# Tuning a nanobody against a DUF1364 protein

The target is a DUF1364 domain-containing protein from Ralstonia mannitolilytica.

Target sequence: MTYRDRKLLSVIHELPCMNCGIHGMTQAAHRNEGKGMGIKTSDALVAALCVDCHRELDSGKNWLREERRDFWNRMYVKTMQQLIERGLIEVAK

Starting nanobody, numbered sequentially along the chain: EVQLVESGGGLVQAGESLRLSCAASGSISSFPMLGWYRQPPGKQREGVAAIFLSGSLKYAESVKGRFAISKANAKNTVYLQMNSLRPEDTAVYYCKVDRKPDEYWGQGTQVTVSS

A model of the two together, with the target as the first chain:
């Protein structure tokens, strides 16, 4: 069962892009987990990236697969830090 | 490994122009993204402009039409041309490069726009 959370994805859109720092066009960039279809990525595995930075990641022209994975991971770490430090997500009571 | 040094800041009046420069210690021709950020007094750092390896340019809405990012690969330098400056553009301006495995930042240059 794949975790789905529209509220979390909505909050991601309010963040600046973790790469370029520009507001207003941020999307939730899901982790690209595998080859082939049939694997749904959890909404908990999203990085806050704008359309342009996300497109540059997906193009693959300038990056090896491992480099793209490492870049996404860095953006994910920044995203989770911002979500928690800004109080946009909290530990359940 | 990459050092970045910004220059070209100063005190100007509203409506005037400045050109910021960011000199890199090495080649910038292969960097996936080069960007300018700013931190206004008492506010968080925000992205201003980016230039991608693909040639695409991106600007914050507040500066679109007034600012222009460019680069000179032969000089390992990124520029931000700032026209029609407003008091709201007052900030410390930073350049940043995003490069595996890390990102690198300059020390910043102050821009102050008086009314």
């Amino acid at each position: 069962m794949t975790y789905r959370d529209r509220k979390l994805l909505s909050v991601i859109h309010e963040l600046p892009c973790m790469n370029c720092g520009i507001h207003g066009m941020t999307q939730a960039a899901h982790r690209n987990e595998g080859k082939g279809m049939g694997i749904k990525t959890s909404d908990a595995l999203v990085a806050a990236l704008c359309v342009d930075c996300h497109r540059e990641l997906d193009s693959g022209k300038n990056w090896l697969r491992e480099e793209r994975r490492d870049f996404w991971n860095r953006m994910y770490v920044k995203t989770m830090q911002q979500l928690i430090e800004r109080g946009l997500i909290e530990v359940a009571k | 490994e990459v050092q970045l040094v910004e220059s070209g800041g100063g005190l100007v009046q509203a409506g005037e122009s400045l050109r910021l420069s960011c000199a890199a210690s090495g080649s910038i021709s292969s960097f996936p993204m080069l960007g300018w950020y700013r931190q206004p007094p008492g506010k968080q750092r925000e992205g201003v402009a980016a230039i991608f390896l693909s040639g695409s340019l991106k600007y914050a809405e507040s500066v679109k039409g007034r600012f222009a990012i460019s680069k000179a690969n032969a000089k390992n330098t990124v520029y931000l041309q700032m026209n029609s400056l407003r008091p709201e553009d007052t900030a410390v301006y930073y350049c940043k490069v995003d490069r595996k495995p890390d990102e690198y930042w300059g020390q910043g240059t102050q821009v102050t726009v008086s009314s």

All structures and changes in binding here come from computation, not measurement.

## 1. S56T, Y59F and D102T

In the binder's CDR2, S56 makes no stable contact and Y59 grazes target I22, while D102 in CDR3 grazes target R74. Together, these substitutions are predicted to tighten binding, and the candidate becomes the template for further changes.

T56 now brushes target D52 and R55, and the other two keep their light contacts. Nothing here clearly explains the gain.

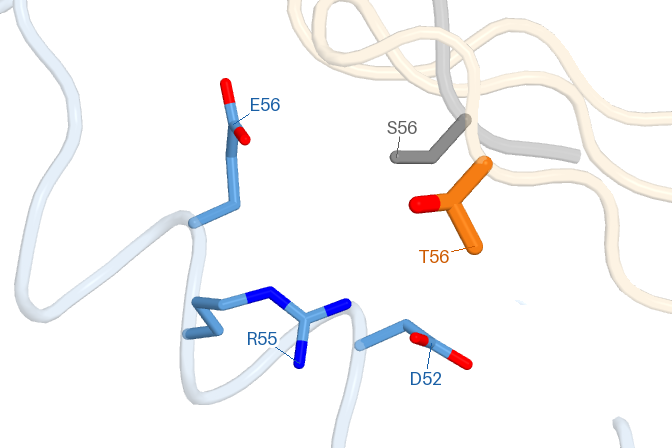
S56T beside target D52, R55 and E56, with the old side chain gray, the new one orange and target residues blue. The close-ups each come from a single predicted structure, whose polar contacts are dashed; the text counts only contacts that most of the models share.

## 2. P32L

P32 in CDR1 rests against target W63. Should the binder carry P32L, its predicted affinity holds about steady, so the template stays.

Leucine reaches target E56 and F71 as well as W63, but binder Y37 loses its hold on target G21. The gains and losses may cancel.

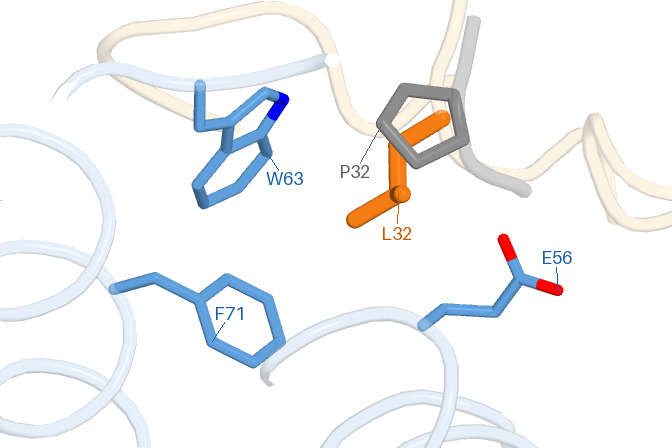
P32L with target E56, W63 and F71.

## 3. P32H and E103L

Binder P32 lies against target W63, and E103 in CDR3 forms a salt bridge with target K78. Set against the template, this variant is a far weaker binder in prediction.

It cannot be placed reliably on the target. Leucine cannot form a salt bridge, which is a plausible cause, though the histidine may contribute.

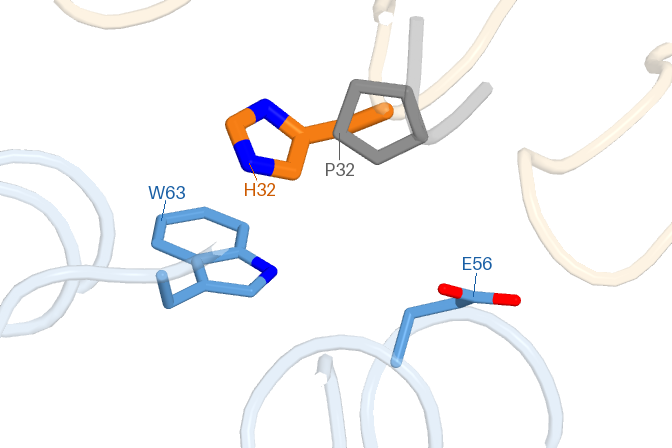
P32H with target E56 and W63.

## 4. F31A and S54N

Neither F31 in CDR1 nor S54 in CDR2 touches the target consistently. Replacing both seems to help modelled binding, and this candidate becomes the template.

The new residues make no lasting contact either. Elsewhere, binder E103 gains a salt bridge to target R74, while binder Y37 loses contacts with target C20 and G21. The benefit may be indirect, and neither substitution can be singled out.

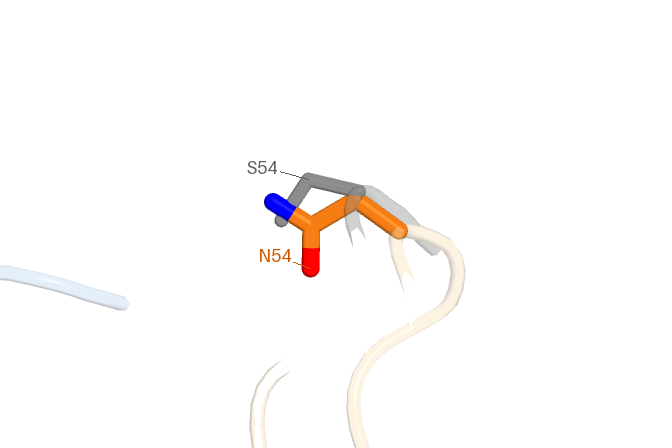
S54N, with no target residue near enough to draw.

## 5. S30N

S30 in CDR1 has no regular partner on the target. Put simply, S30N is predicted to leave the binder sticking much as before, and it is not kept.

The backbone of N30 forms a hydrogen bond to target N62, which apparently adds little.

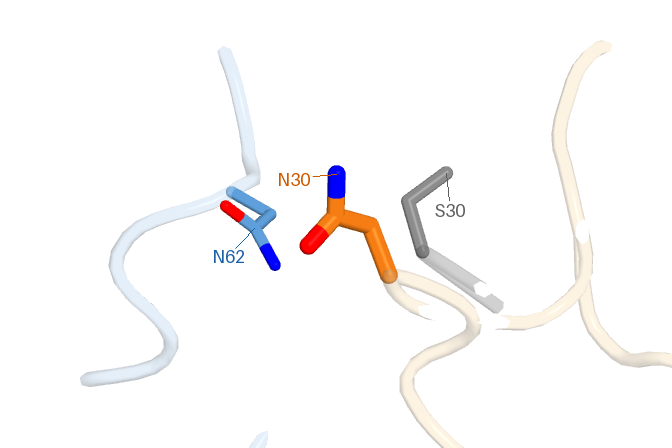
S30N with target N62.

## 6. S30N, P32D and F52M

Binder S30 has no stable contact, P32 meets target W63, and F52 in CDR2 lies against target D52 and C53. With all three substitutions, affinity is expected to fall sharply.

No trustworthy bound arrangement emerges. Since S30N alone is neutral, suspicion falls on placing a charge against the target's tryptophan, removing the binder's aromatic ring, or both.

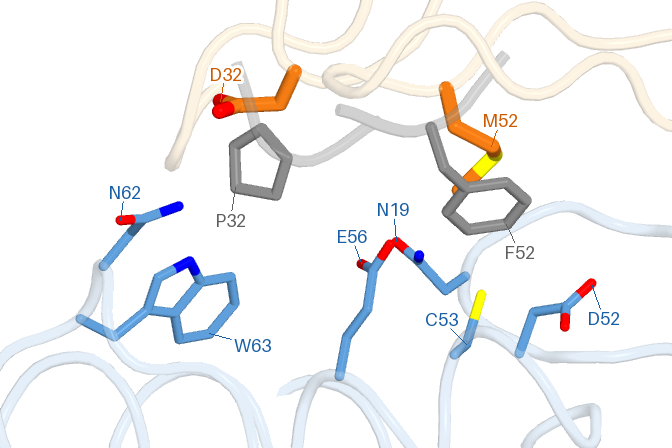
F52M and P32D with target N19, D52, C53, E56, N62 and W63.

## 7. A50T

A50 in CDR2 lightly touches target C20 and I22. Compared with the template, the A50T variant is computed to be a weaker binder.

Threonine grazes only target C20, and binder M33 shifts from that residue toward target E56, W63 and F71. The larger, branched side chain may disturb the packing nearby.

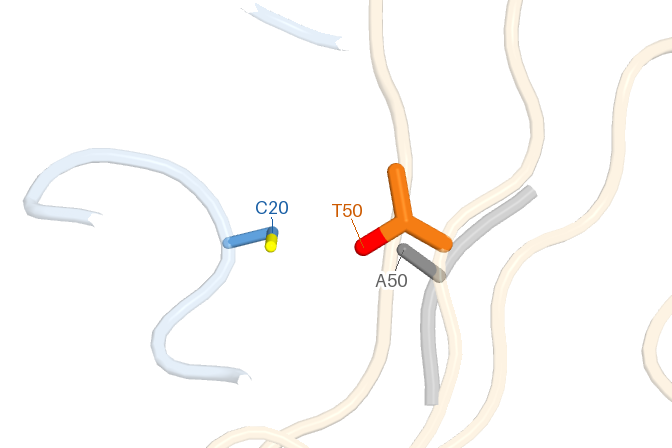
A50T with target C20.

## 8. S30Y, L53W and T56A

Binder S30 lacks a steady partner, while L53 and T56 in CDR2 skim target N62 and D52, respectively. This combination seems to hurt predicted binding.

Y30 lies against target N62 and makes a backbone hydrogen bond to it, but W53 only brushes target E56 and N62, and A56 still skims target D52. Binder K100 loses its packing against target W63. The added bulk may be disruptive, though no substitution is isolated.

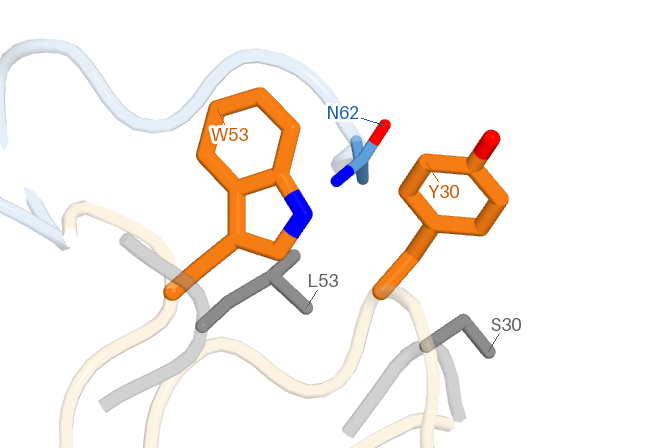
L53W and S30Y with target N62.

## 9. F52L and E103S

Binder F52 sits against target D52 and C53, and binder E103 forms salt bridges with target R74 and K78. In short, the pair of substitutions is predicted to make the binder stick far less tightly.

L52 keeps the same partners, but S103 offers only a hydrogen bond to target K78. Binder K58 also comes away from target I22 and C50. Lost charge pairing is a likely cause, though F52L may share the blame.

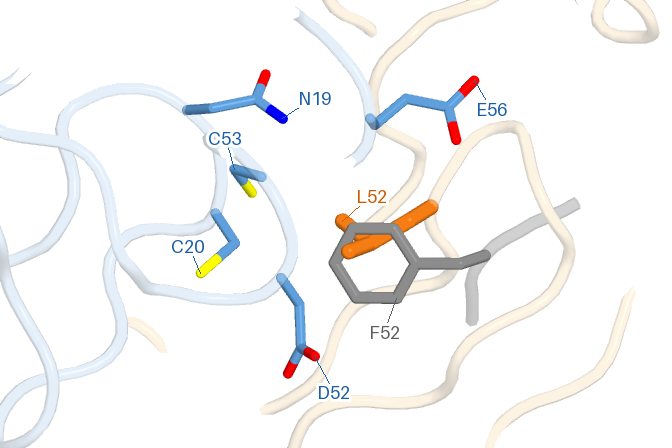
F52L with target N19, C20, D52, C53 and E56.

## 10. P101S

P101 in CDR3 makes only glancing contact with target R74. Should the binder carry P101S, its affinity is expected to rise, making this the new template.

Serine nestles against target D70 and hydrogen-bonds to it, while its backbone bonds to target R74. Binder Y37 also regains hydrogen bonds to the backbone of target C20 and G21. A small hydroxyl donor seems well matched to the target's aspartate.

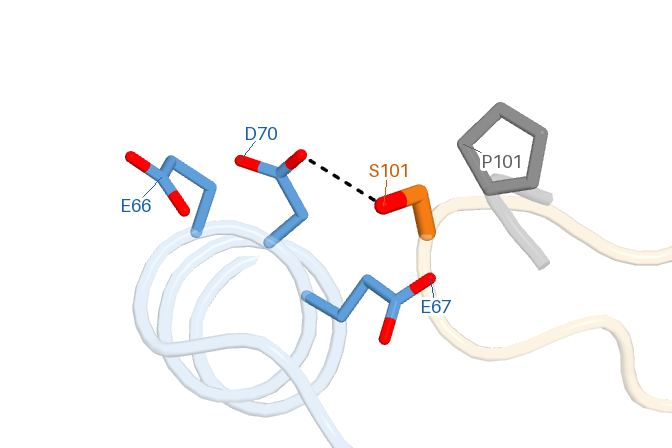
P101S with target E66, E67 and D70.

## 11. T102V

T102 in CDR3 just reaches target R74. The T102V variant is predicted to be roughly equivalent to the template and is set aside.

Valine, similar in shape, makes the same faint contact, suggesting that the threonine hydroxyl is dispensable.

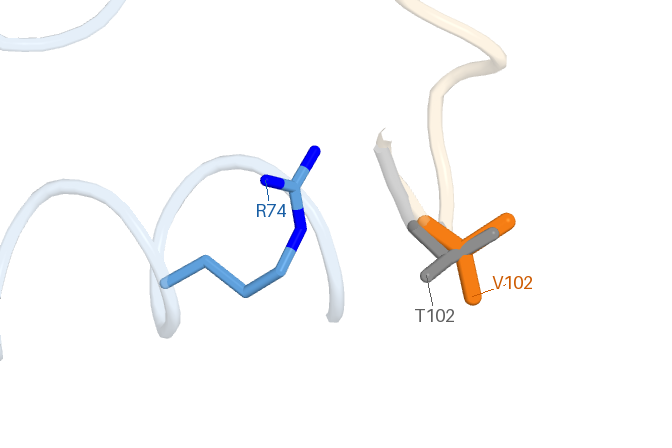
T102V with target R74.

## 12. E103Q

Binder E103 lies along target R74 and pairs its charge with target R74 and K78. E103Q seems to hurt modelled binding severely.

Glutamine keeps the packing but loses both salt bridges, and binder Y37 loses contacts with target C20 and G21. Since the side chain hardly changes size, the negative charge is probably what matters. That also fits the earlier candidates carrying leucine or serine here.

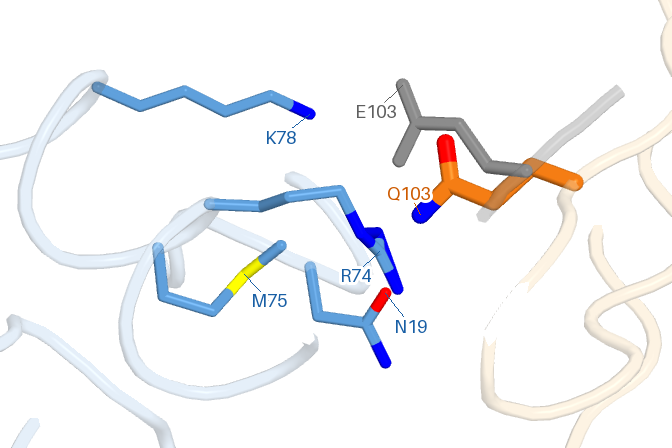
E103Q with target N19, R74, M75 and K78.

## 13. S101I

Binder S101 hydrogen-bonds to target D70 and, through its backbone, to target R74. Put simply, S101I loosens the predicted grip.

Isoleucine keeps the backbone bond and presses against target E67 and D70, but its side chain cannot donate a hydrogen bond. Nonpolar contact appears a poor replacement on this acidic patch.

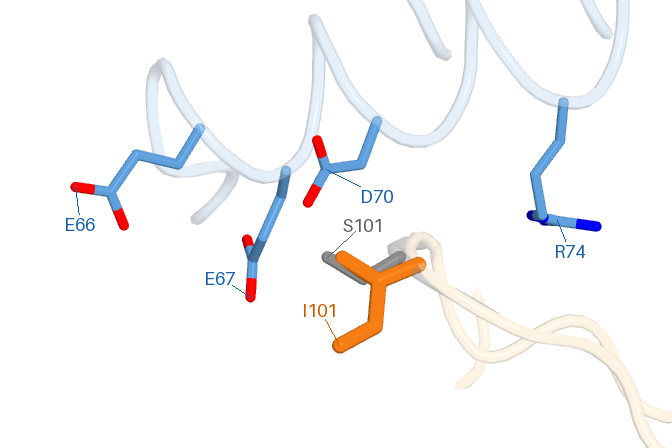
S101I with target E66, E67, D70 and R74.

## 14. S101E

The same binder serine, bonded to target D70 and R74, now becomes glutamate. With S101E, the binder's computed affinity falls.

Both hydrogen bonds disappear, and the new carboxylate sits near target E67. Repulsion between like charges probably adds to the cost.

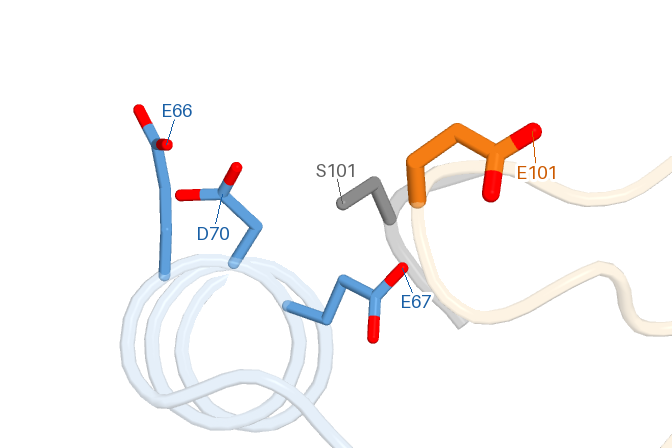
S101E with target E66, E67 and D70.

## 15. F52Y and S101P

Binder F52 contacts target D52 and C53, while S101 bonds to target D70 and R74. Next to the template, this variant is a weaker predicted binder.

Y52 keeps its partners and adds target E56. Proline returns to grazing target R74, and binder Y37 gives up the contacts it gained in candidate 10. Reversing that step could explain the decline, leaving the tyrosine's own effect unknown.

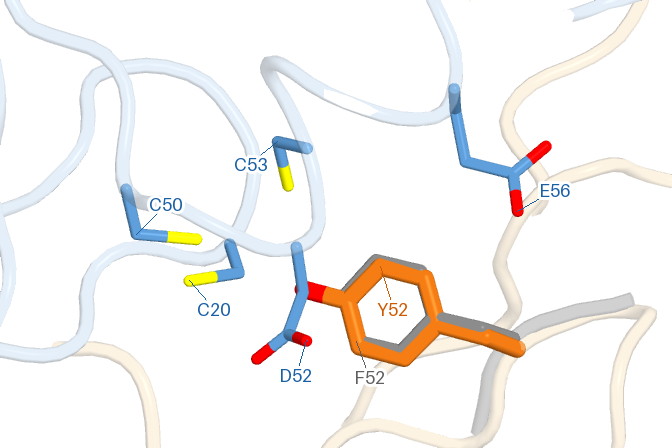
F52Y with target C20, C50, D52, C53 and E56.

## 16. T102K

Binder T102 touches target R74 only faintly. T102K seems not to matter for predicted binding, so threonine stays.

Lysine also just grazes that arginine, while binder D98 picks up contact with target F71. Position 102 is probably too loosely engaged for a positive charge to cost much.

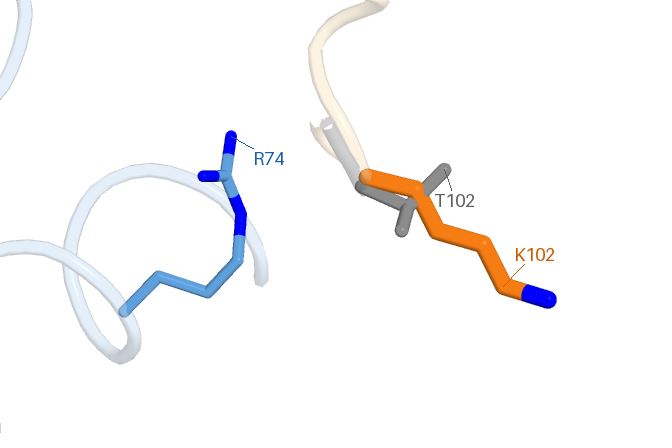
T102K with target R74.

## 17. D98K

D98 in CDR3 forms a salt bridge with target R74. Simply put, D98K is predicted to make the binder stick much less tightly.

There is no dependable structure to inspect, but reversing the charge would be expected to turn attraction to the arginine into repulsion.

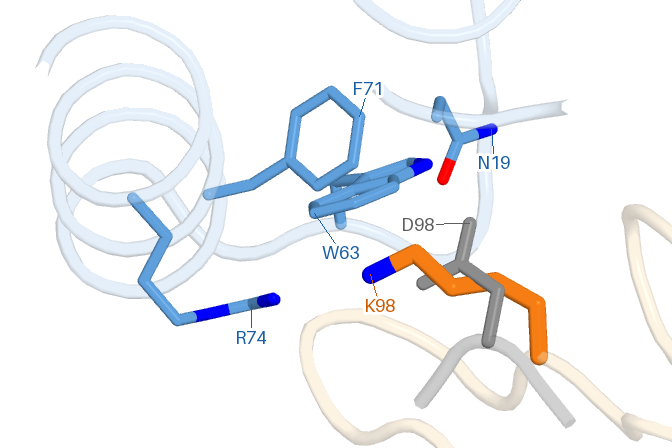
D98K with target N19, W63, F71 and R74.

## What this target wants from a binder

The best design is candidate 10, carrying F31A, S54N, S56T, Y59F, P101S and D102T. It is predicted to bind far better than the starting nanobody, with a confidently modelled interface.

Final sequence: EVQLVESGGGLVQAGESLRLSCAASGSISSAPMLGWYRQPPGKQREGVAAIFLNGTLKFAESVKGRFAISKANAKNTVYLQMNSLRPEDTAVYYCKVDRKSTEYWGQGTQVTVSS

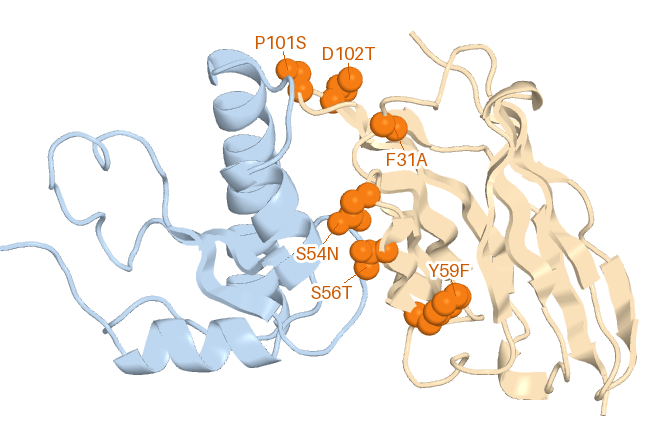
The final complex, with the target pale blue, the binder pale orange and side chains that differ from the start as orange spheres.

The predictions favor a CDR3 that matches the charges along the target's helix. Acidic residues at binder positions 98 and 103 pair with target R74, and E103 also reaches target K78. At binder position 101, serine's hydrogen bond to target D70 appears to give it the edge over proline, isoleucine and glutamate. Binder K100 pairs with target E67, though it is never varied.

Elsewhere, binder M33, Y37, G47, K58 and K96 hold the target loop from N19 to I22, with K58 also pairing with target D52. These too are untested. Binder F52 rests on target D52 and C53, and phenylalanine is the cautious choice, since its replacements come only in combinations. Binder position 32 accepts nonpolar proline or leucine against target W63, and position 102 tolerates threonine, valine or lysine.

The predictions argue most strongly against neutralizing binder E103 or reversing the charge of D98. They also favor alanine over threonine at binder position 50 and, less certainly, discourage histidine or aspartate at 32 and bulky aromatics at 30 and 53.